Biochemist: The target is a probable ECF sigma factor from Lentisphaera, possibly just one domain: MNDPFHTRQTLLQRVQNPDDERAWEDFVAYYENFIYMVLRRMCYNHEDHQDLVQEILLKLWEKLKSYDRDKSKFRTWLSTVIRNTFINYLDKKSRRQKREDMISDPSMREMLYAENGTELDVFIHREWEIYARTLAMERIKGHFSGKALEVFDRMLDNKPVAQIAEELELGSSSVYKMGDRVKNRLKEEIKQIRQELEF

The starting nanobody, numbered sequentially rather than by an antibody scheme, is: QVQLVESGGGLVQVGGSLRLSCVVSGSINILLIMGWYRQAPGKRREMVADIGISGDQYYAGSVKGRFTISRDNAKKTSYLQMNNVKPEDTGVYYCRLLSLSDYWGQGTQVTVSS

A model of the two together, with the target as the first chain:
Amino acid sequence: MNDPFHTRQTLLQRVQNPDDERAWEDFVAYYENFIYMVLRRMCYNHEDHQDLVQEILLKLWEKLKSYDRDKSKFRTWLSTVIRNTFINYLDKKSRRQKREDMISDPSMREMLYAENGTELDVFIHREWEIYARTLAMERIKGHFSGKALEVFDRMLDNKPVAQIAEELELGSSSVYKMGDRVKNRLKEEIKQIRQELEF
Amino acid sequence: QVQLVESGGGLVQVGGSLRLSCVVSGSINILLIMGWYRQAPGKRREMVADIGISGDQYYAGSVKGRFTISRDNAKKTSYLQMNNVKPEDTGVYYCRLLSLSDYWGQGTQVTVSS
Repeated sequence: MNDPFHTRQTLLQRVQNPDDERAWEDFVAYYENFIYMVLRRMCYNHEDHQDLVQEILLKLWEKLKSYDRDKSKFRTWLSTVIRNTFINYLDKKSRRQKREDMISDPSMREMLYAENGTELDVFIHREWEIYARTLAMERIKGHFSGKALEVFDRMLDNKPVAQIAEELELGSSSVYKMGDRVKNRLKEEIKQIRQELEF
Repeated sequence: QVQLVESGGGLVQVGGSLRLSCVVSGSINILLIMGWYRQAPGKRREMVADIGISGDQYYAGSVKGRFTISRDNAKKTSYLQMNNVKPEDTGVYYCRLLSLSDYWGQGTQVTVSS
């Protein structure tokens, strides 16, 4: 099914193209750390996190060629892969160790073992939004002066414009303009990341 | 050619403090989680702490409350502040970028003496 609003290949489309030799490397670059972040929230046993990330990425490598965006959103599909892999890991460990001691907190256990994956999907989505905002901010920093970034940081701290203008020796109009430029560029970058990754 | 260089190790008395630094050079993915691991003689290398790009921190139970990890993304540096050190903290401390490419530093010795 064609998406009439997509004019260029997304990362997922690239990964499904056997001629795109760098697509998997790019996919790992985006998702490896995100998966680590998610696992750190699920499990206090950091010793096994690298093995789990490798297992999740292997399953994604195998399953992405059959991913169908018309059947489910990528976020929901990814959440299922992560959940099933982590639960299988816990089942193997429970035969040798107390698996309840591995889960970071009681609310995470409730999310993992809920009959539907809705709560875990919401959790994964929120973690992805934090990750995407952080990535977007790091990407755009080089496009702005130090004063523009200092303005934006102070606006995030809810400082009055008059105070910001005084502290940075700027006119109030310049404070508004600089803050808006950073904010709008950040929103656009987040939108582009969301489109590229189909999240 | 990514290189990780630890510094700040040395001899410290029980109950004392020490600060380790790890500087990353080369072209790296800024999203990578920065970690500290340690290895006592005859033991496996174990996680001590790690920190994500957004500043979220995780600690081994044995160091929680005593050690603090931080990072400076502009300097590509992570820091491990070790307070109230114990004899079991003795070992070689390695910094790491958590990646399938498996980036490690050369290690810095920390020795806790009574």

Where does it sit?

Structural biologist: Against target helices bearing Glu32, Asn33, Tyr36, Arg40, Gln50 and Gln54, the loop around His46, and a helical stretch from Tyr131 to Glu138. Every structure and binding effect here is predicted, not measured in a laboratory. Each round mutates the incumbent, the best binder so far, and is compared with it.

Biochemist: In CDR2, binder Gly52 grazes target Arg40 and Ser54 rests on target Thr134; in CDR3, Leu98 lies against target Tyr36. Does p.Gly52Ala/p.Ser54Thr/p.Leu98Gly favour binding or disfavour it?

Structural biologist: It strongly favours predicted binding, and becomes the incumbent. The pose shifts: Ala52 meets target Asn33 and Tyr36, Thr54 meets target Met37 and Tyr131, and Gly98 only brushes target Glu32. Binder Asp50 now reaches Tyr36 too, while CDR1 sheds some contacts. Removing the leucine may let CDR2 settle around that ring, though no mutation can be credited alone.

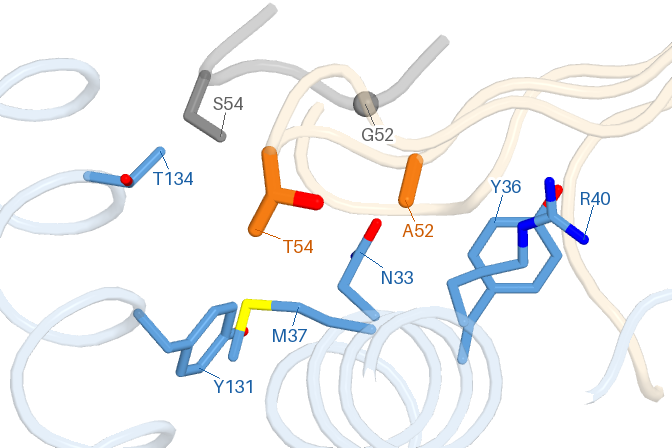
Binder p.Ser54Thr/p.Gly52Ala near target Asn33, Tyr36, Met37 and Tyr131, with old side chains gray, new ones orange and target residues blue. Each close-up shows one of several predicted models, with close polar atoms joined by dashes; some don't hold up in repeat predictions, and the text doesn't count them.

Biochemist: Binder Gln57 hydrogen-bonds through its backbone to target Arg40, Leu100 touches target Val28, Gln54 and Leu57, and Asp102 has no stable partner. Is binding enhanced by p.Gln57Thr/p.Leu100Thr/p.Asp102Ser?

Structural biologist: Yes, enhanced in the prediction, so all three are carried forward. Thr57 keeps the backbone bond, Thr100 sits against target Trp24 and Gln54, and Ser102 remains free. Binder Ser99 gains contact with target Glu32, perhaps because a smaller neighbour lets CDR3 approach it.

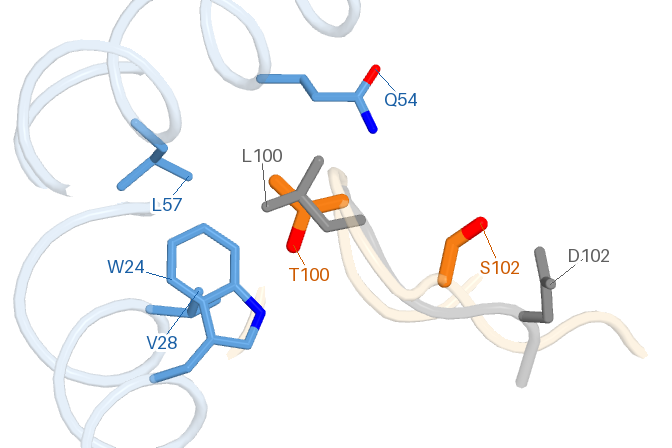
Binder p.Leu100Thr/p.Asp102Ser with target Trp24, Val28, Gln54 and Leu57.

Biochemist: Binder Leu31, in CDR1, touches target Glu138 and makes a backbone bond to target Asn33. Tyr58 spans target Tyr36, Arg40, Asn45 to Glu47, and His49; Gly98 skims target Glu32 and Gln50. How would affinity compare after p.Leu31Asn/p.Tyr58Asn/p.Gly98Ile?

Structural biologist: Much lower predicted affinity, in a different pose. Asn31 has no lasting contact, Asn58 bonds only to target Arg40's backbone, and Ile98 lies on target Asn33 and Tyr36. Asparagine probably cannot replace the ring's broad surface.

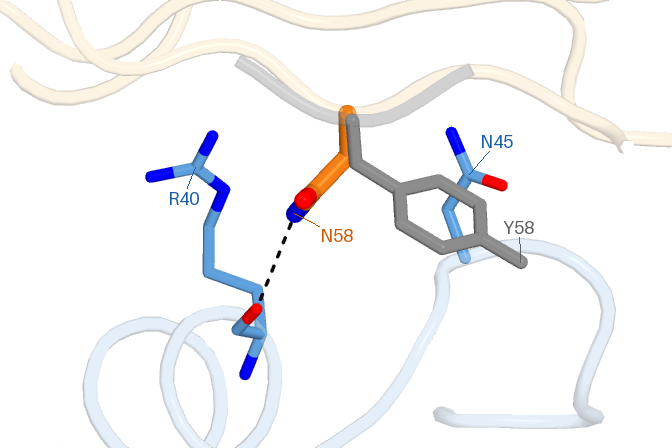
Binder p.Tyr58Asn near target Arg40 and Asn45, with the old binder superposed on the new pose.

Biochemist: Binder Leu32 leans on target Glu32, Thr57 has its backbone bond to target Arg40, and Gly98 makes little contact. Is p.Leu32Met/p.Thr57Ile/p.Gly98Leu deleterious?

Structural biologist: Yes, severely so in the model. No reliable pose emerges, so explanations are guesses, but restoring leucine at 98 may crowd the arrangement adopted in round one.

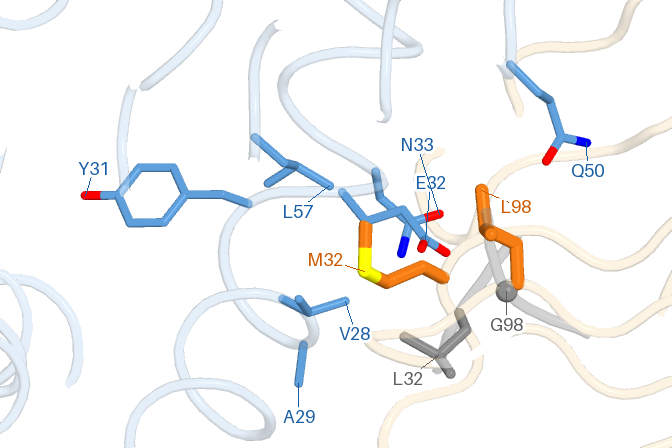
Binder p.Leu32Met/p.Gly98Leu overlaid on the incumbent's pose, near target Glu32, Asn33 and Gln50.

Biochemist: Binder Asp50 hydrogen-bonds to target Tyr36, His49 and Gln50, Leu31 contacts target Asn33 and Glu138, and Ser101 brushes target Trp24. Tighter or looser after p.Leu31Val/p.Asp50Asn/p.Ser101Glu?

Structural biologist: Far looser, as predicted, with no trustworthy placement. Asparagine keeps aspartate's shape but loses the charge and swaps an acceptor for a donor, which could upset that network.

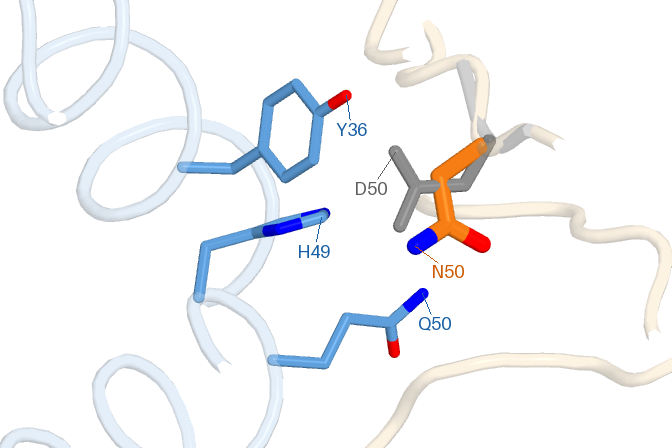
Binder p.Asp50Asn overlaid on the incumbent's pose, with target Tyr36, His49 and Gln50.

Biochemist: Binder Leu32, Ile33 and Ser99 all touch target Glu32, the latter two with hydrogen bonds. Ile33 also meets target Tyr36, and Ser99 target Gln50. What would you expect from p.Leu32Phe/p.Ile33Lys/p.Ser99Leu?

Structural biologist: Probably much weaker binding; the predicted pose is uncertain. Lysine might seem suited to a glutamate, but all three side chains grow in what may be a tight spot, and the serine hydroxyl disappears.

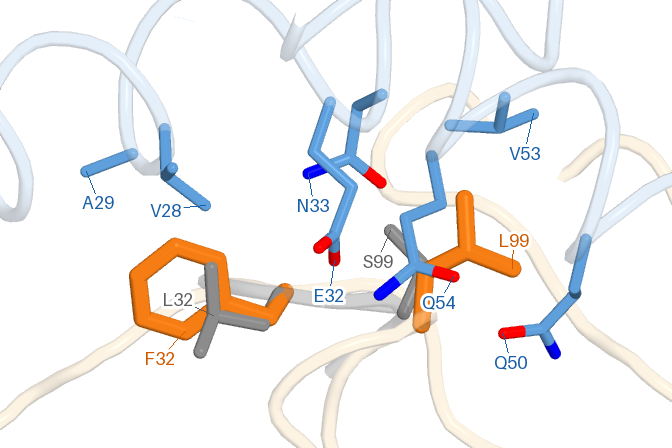
Binder p.Ser99Leu/p.Leu32Phe overlaid on the incumbent's pose, around target Glu32, Asn33 and Gln50.

Biochemist: Binder Asn29 grazes target Ala29, Leu32 rests on target Glu32, and Tyr58 covers the target's His46 loop. Does p.Asn29Ser/p.Leu32Arg/p.Tyr58Arg favour binding?

Structural biologist: The model heavily disfavours it and finds no convincing pose. Arg58 would trade a flat ring for a positive charge near target Arg40, plausibly a poor exchange.

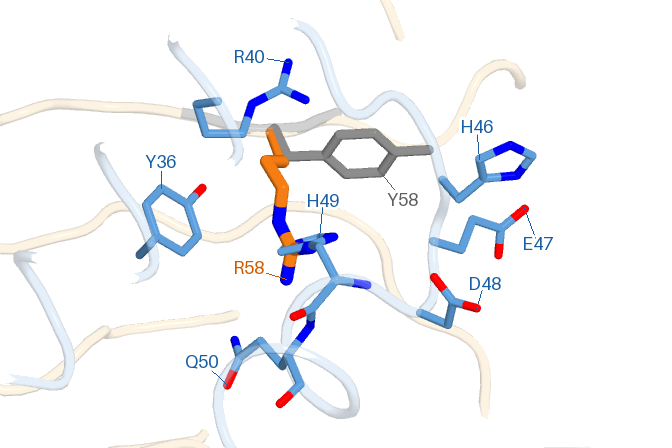
Binder p.Tyr58Arg overlaid on the incumbent's pose, near target Arg40, His46, Glu47 and His49.

Biochemist: Binder Ile33 contacts target Glu32 and Tyr36, Asp50 bonds to target Tyr36, His49 and Gln50, and Thr100 touches target Trp24 and Gln54. Does p.Ile33Met/p.Asp50Glu/p.Thr100Ser enhance binding?

Structural biologist: No, predicted binding is greatly diminished, and the placement is doubtful. These look conservative, but glutamate's extra carbon may overshoot aspartate's partners, while the other two lose their branching.

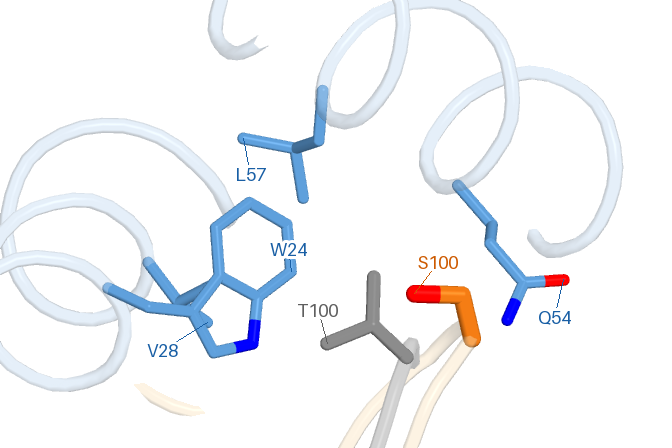
Binder p.Thr100Ser overlaid on the incumbent's pose, with target Trp24, Val28, Gln54 and Leu57.

Biochemist: Binder Leu31 reaches target Asn33 and Glu138, Gly98 skims target Glu32 and Gln50, and Ser99 bonds to that glutamate. Imagine p.Leu31Val/p.Gly98Gln/p.Ser99Ala: how does affinity compare?

Structural biologist: Far lower in the prediction, without a dependable pose. Alanine cannot make serine's side-chain bond, and glutamine may need room that glycine does not.

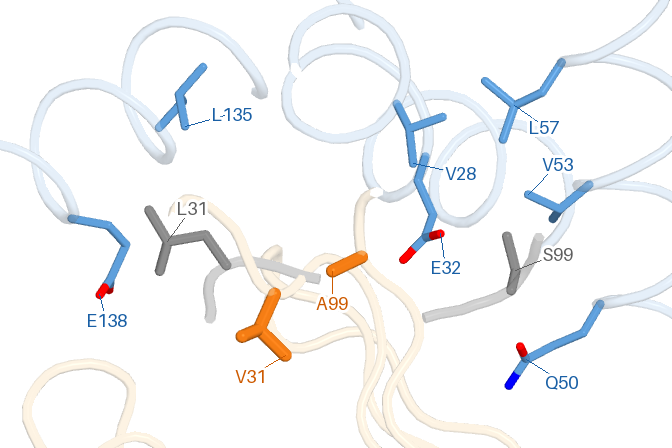
Binder p.Ser99Ala/p.Leu31Val overlaid on the incumbent's pose, near target Glu32, Gln50 and Glu138.

Biochemist: Binder Ala52 touches target Asn33 and Tyr36. Asp56 lies against target Tyr36 and Arg40 and forms a salt bridge with target Arg41; Thr100 meets target Trp24 and Gln54. Is p.Ala52Phe/p.Asp56Tyr/p.Thr100Met deleterious?

Structural biologist: Yes, markedly, by prediction. The pose shifts, with Phe52 on target Tyr36, Met37 and Arg40, Tyr56 bonding to target Glu127, and Met100 reaching target Glu32, Val53 and Leu57. The salt bridge goes, as does binder Asp50's backbone bond to Tyr36. The added bulk seems to displace better-matched contacts.

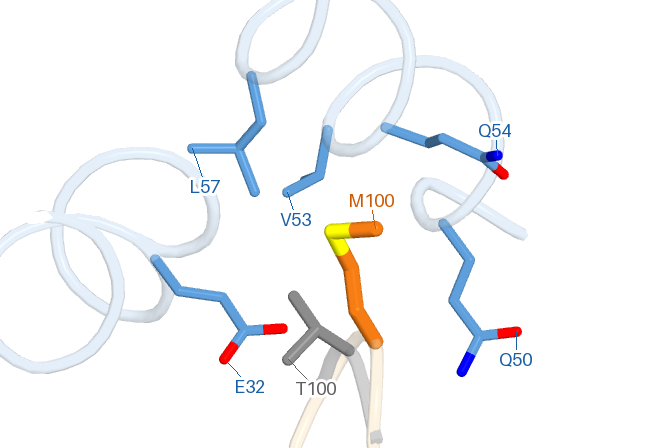
Binder p.Thr100Met near target Glu32, Val53, Gln54 and Leu57, with the old binder superposed on the new pose.

Biochemist: Binder Thr54 rests on target Met37 and Thr134, Tyr58 on target Arg40 and the His46 loop, and Ser99 on target Glu32 and Gln50. Tighter or looser with p.Thr54Gln/p.Tyr58His/p.Ser99Thr?

Structural biologist: Much looser, the model says. Gln54 keeps the same partners and Thr99 still bonds to target Glu32. His58 retains target Asn45 and His49 and bonds to His46's backbone, but loses Arg40 and Glu47, so the smaller ring may cover too little.

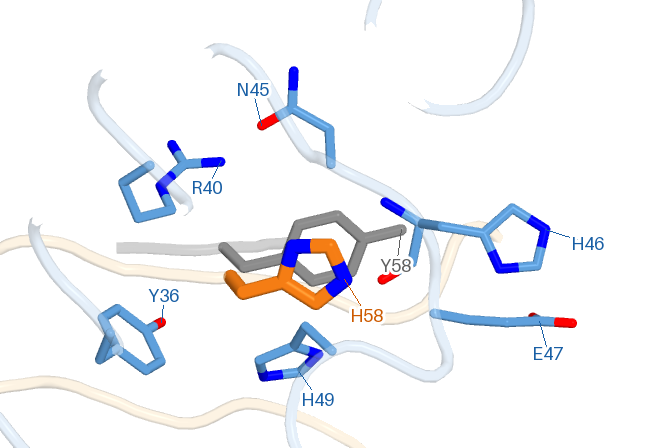
Binder p.Tyr58His with target Tyr36, Arg40, Asn45, His46, Glu47 and His49.

Biochemist: Binder Ile33 sits against target Glu32 and Tyr36, Thr57's backbone bonds to target Arg40, and Gly98 skirts target Gln50. What should p.Ile33Trp/p.Thr57Ser/p.Gly98Asn do?

Structural biologist: Weaken predicted binding greatly, leaving no credible pose. Serine could keep a backbone bond, so crowding by tryptophan or asparagine seems likelier.

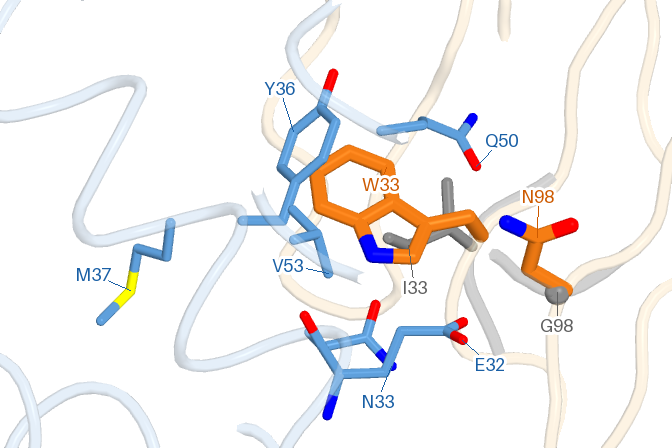
Binder p.Ile33Trp/p.Gly98Asn overlaid on the incumbent's pose, near target Glu32, Tyr36 and Gln50.

Biochemist: Binder Leu31 touches target Asn33 and Glu138, Asp50 bonds to target Tyr36, His49 and Gln50, and Asp56 pairs with target Arg41. Is p.Leu31Val/p.Asp50Leu/p.Asp56Pro favourable?

Structural biologist: Strongly unfavourable in the model, which cannot place it confidently. Removing both carboxylates presumably forfeits the side-chain hydrogen bonds and the salt bridge together.

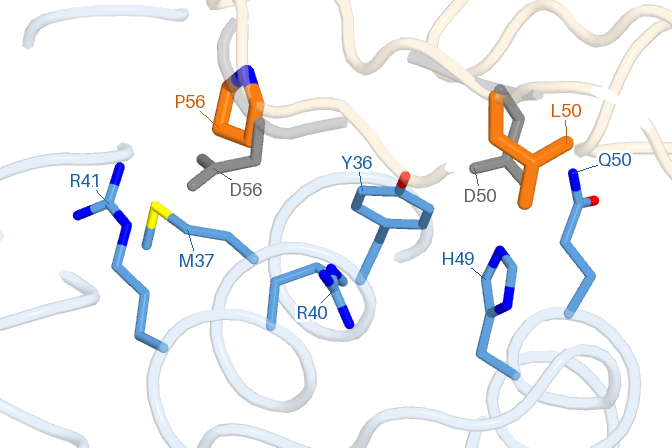
Binder p.Asp50Leu/p.Asp56Pro overlaid on the incumbent's pose, near target Tyr36, Arg41, His49 and Gln50.

Biochemist: Binder Leu32 and, faintly, Gly98 touch target Glu32, while Tyr58 stretches from target Arg40 to His49. Is binding enhanced by p.Leu32His/p.Tyr58Asn/p.Gly98Pro?

Structural biologist: No, sharply diminished in the prediction. Pro98 gains target Tyr36, but His32 merely brushes target Asn33, and Asn58 hardly reaches the ring's former partners. Binder Ile33 and Asp50 lose bonds to target Glu32 and His49 respectively, suggesting the disruption spreads.

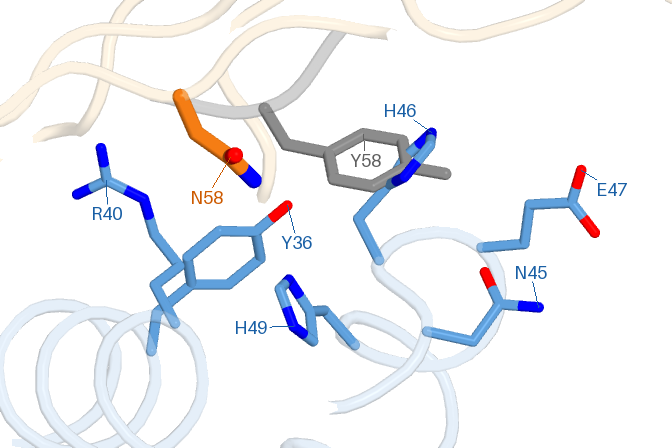
Binder p.Tyr58Asn with target Tyr36, Arg40, His46, Glu47 and His49.

Biochemist: Binder Leu31 contacts target Asn33 and Glu138, Leu32 contacts target Glu32, and Arg96 in CDR3 grazes target Gln50. How would affinity compare with p.Leu31Asn/p.Leu32Lys/p.Arg96Tyr?

Structural biologist: Much lower computed affinity, although Tyr96 gains a hydrogen bond to target Gln50. Asn31 keeps only the backbone bond, Lys32 forms no salt bridge, and binder Ile53 leaves target Leu135. The leucines' packing may matter more than polar complementarity.

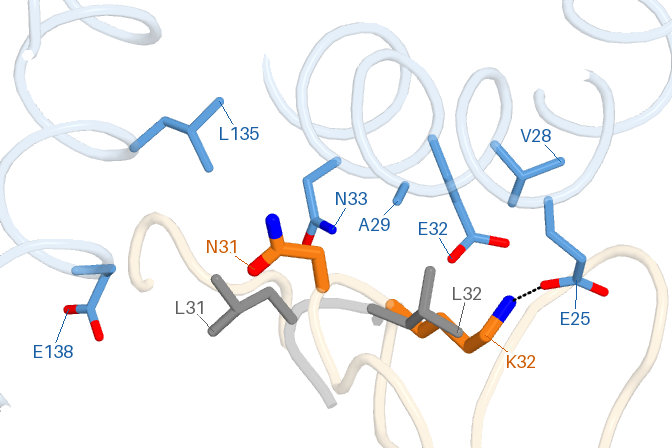
Binder p.Leu31Asn/p.Leu32Lys near target Glu32, Asn33, Leu135 and Glu138.

Biochemist: Binder Leu31 and Ile53 both make backbone bonds to target Asn33, and touch target Glu138 and Leu135 respectively. Gly98 skims target Glu32. Is p.Leu31Ile/p.Ile53Ala/p.Gly98Tyr deleterious?

Structural biologist: Yes, predicted to be very much so, with no settled pose. Alanine probably falls short of Leu135, and tyrosine may not fit at 98.

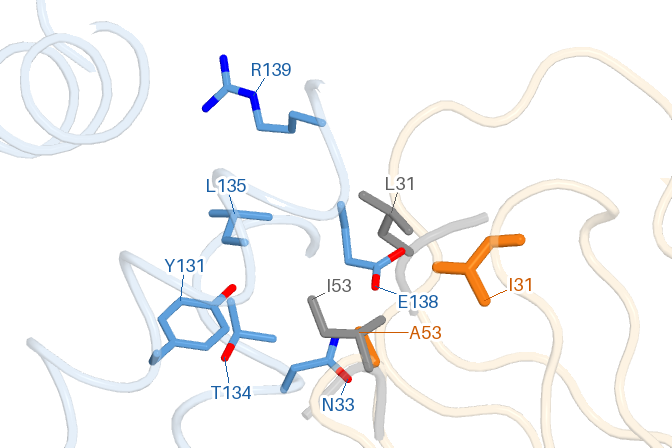
Binder p.Ile53Ala/p.Leu31Ile overlaid on the incumbent's pose, near target Asn33, Leu135 and Glu138.

Biochemist: Binder Leu32 meets target Glu32, Ala52 meets target Asn33 and Tyr36, and Thr100 meets target Trp24 and Gln54. Tighter or looser after p.Leu32Ile/p.Ala52Ser/p.Thr100Met?

Structural biologist: Far looser, as modelled. Ile32 only grazes target Asn33, Ser52 keeps just target Tyr36, and Met100 moves to target Val28 and Leu57. Binder Ile33 loses its backbone bond to target Glu32. These modest changes don't fully explain so large a drop.

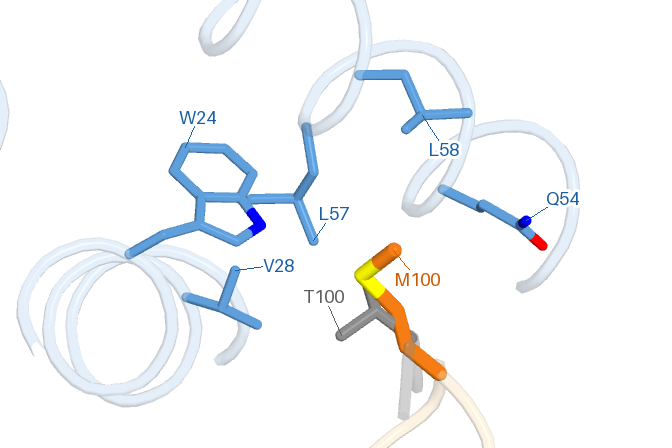
Binder p.Thr100Met with target Trp24, Val28, Gln54 and Leu57.

Biochemist: Binder Ile53 lies on target Asn33 and Leu135, Asp56 pairs with target Arg41, and Tyr58 covers the target's His46 loop. What would you expect of p.Ile53Phe/p.Asp56Asn/p.Tyr58Thr?

Structural biologist: A large predicted weakening, with no reliable pose. Losing both the charge and the tyrosine ring probably undermines CDR2's hold.

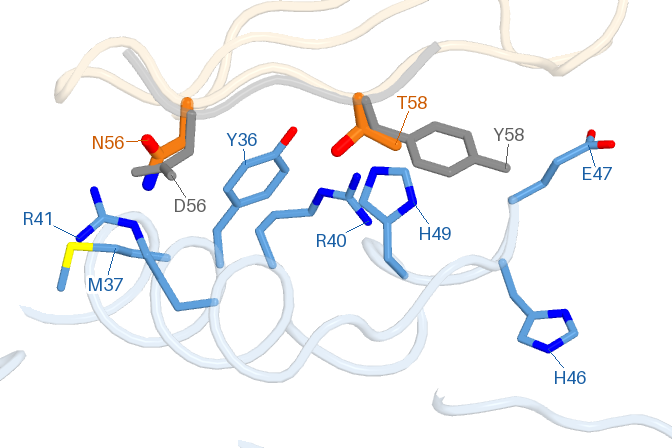
Binder p.Tyr58Thr/p.Asp56Asn overlaid on the incumbent's pose, near target Arg40, Arg41, His46 and His49.

Biochemist: Which design comes out best?

Structural biologist: The round-two incumbent, p.Gly52Ala/p.Ser54Thr/p.Gln57Thr/p.Leu98Gly/p.Leu100Thr/p.Asp102Ser, with a confidently modelled interface and far better predicted binding than the start: QVQLVESGGGLVQVGGSLRLSCVVSGSINILLIMGWYRQAPGKRREMVADIAITGDTYYAGSVKGRFTISRDNAKKTSYLQMNNVKPEDTGVYYCRLGSTSSYWGQGTQVTVSS

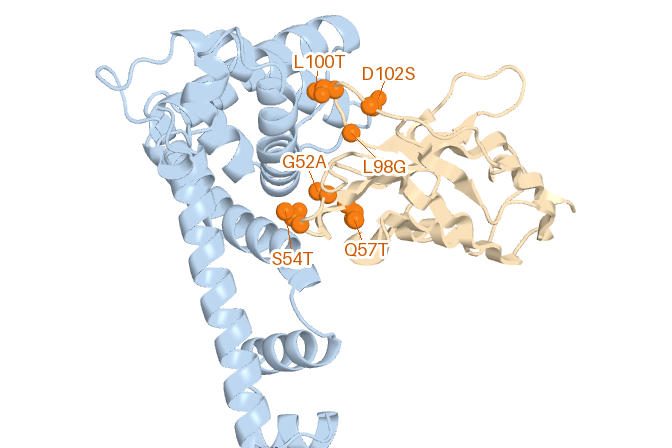
The final complex, with the target pale blue, the binder pale orange and side chains that differ from the start as orange spheres.

Biochemist: So what does this target want?

Structural biologist: The predictions favour a closely fitted CDR2: aspartate at binder 50 for target Tyr36, His49 and Gln50, aspartate at 56 for target Arg41, and tyrosine at 58 across the target's His46 loop. Between them, compact Ala52 and Thr54 suit target Tyr36 and Met37, and Ile53 reaches target Leu135.

In CDR1 they favour aliphatic Leu31, Leu32 and Ile33, with backbone bonds to target Asn33 and Glu32, while framework Asn73 bonds to target Glu138. CDR3 fares best with small residues: Gly98, Ser99 offering its hydroxyl to target Glu32, and Thr100 beside target Trp24.

They argue against any side chain at binder 98, bulk at 33 or 52, charges replacing CDR1's aliphatic residues, and losing either aspartate or Tyr58. Because mutations always come in threes, each single-position preference remains an inference.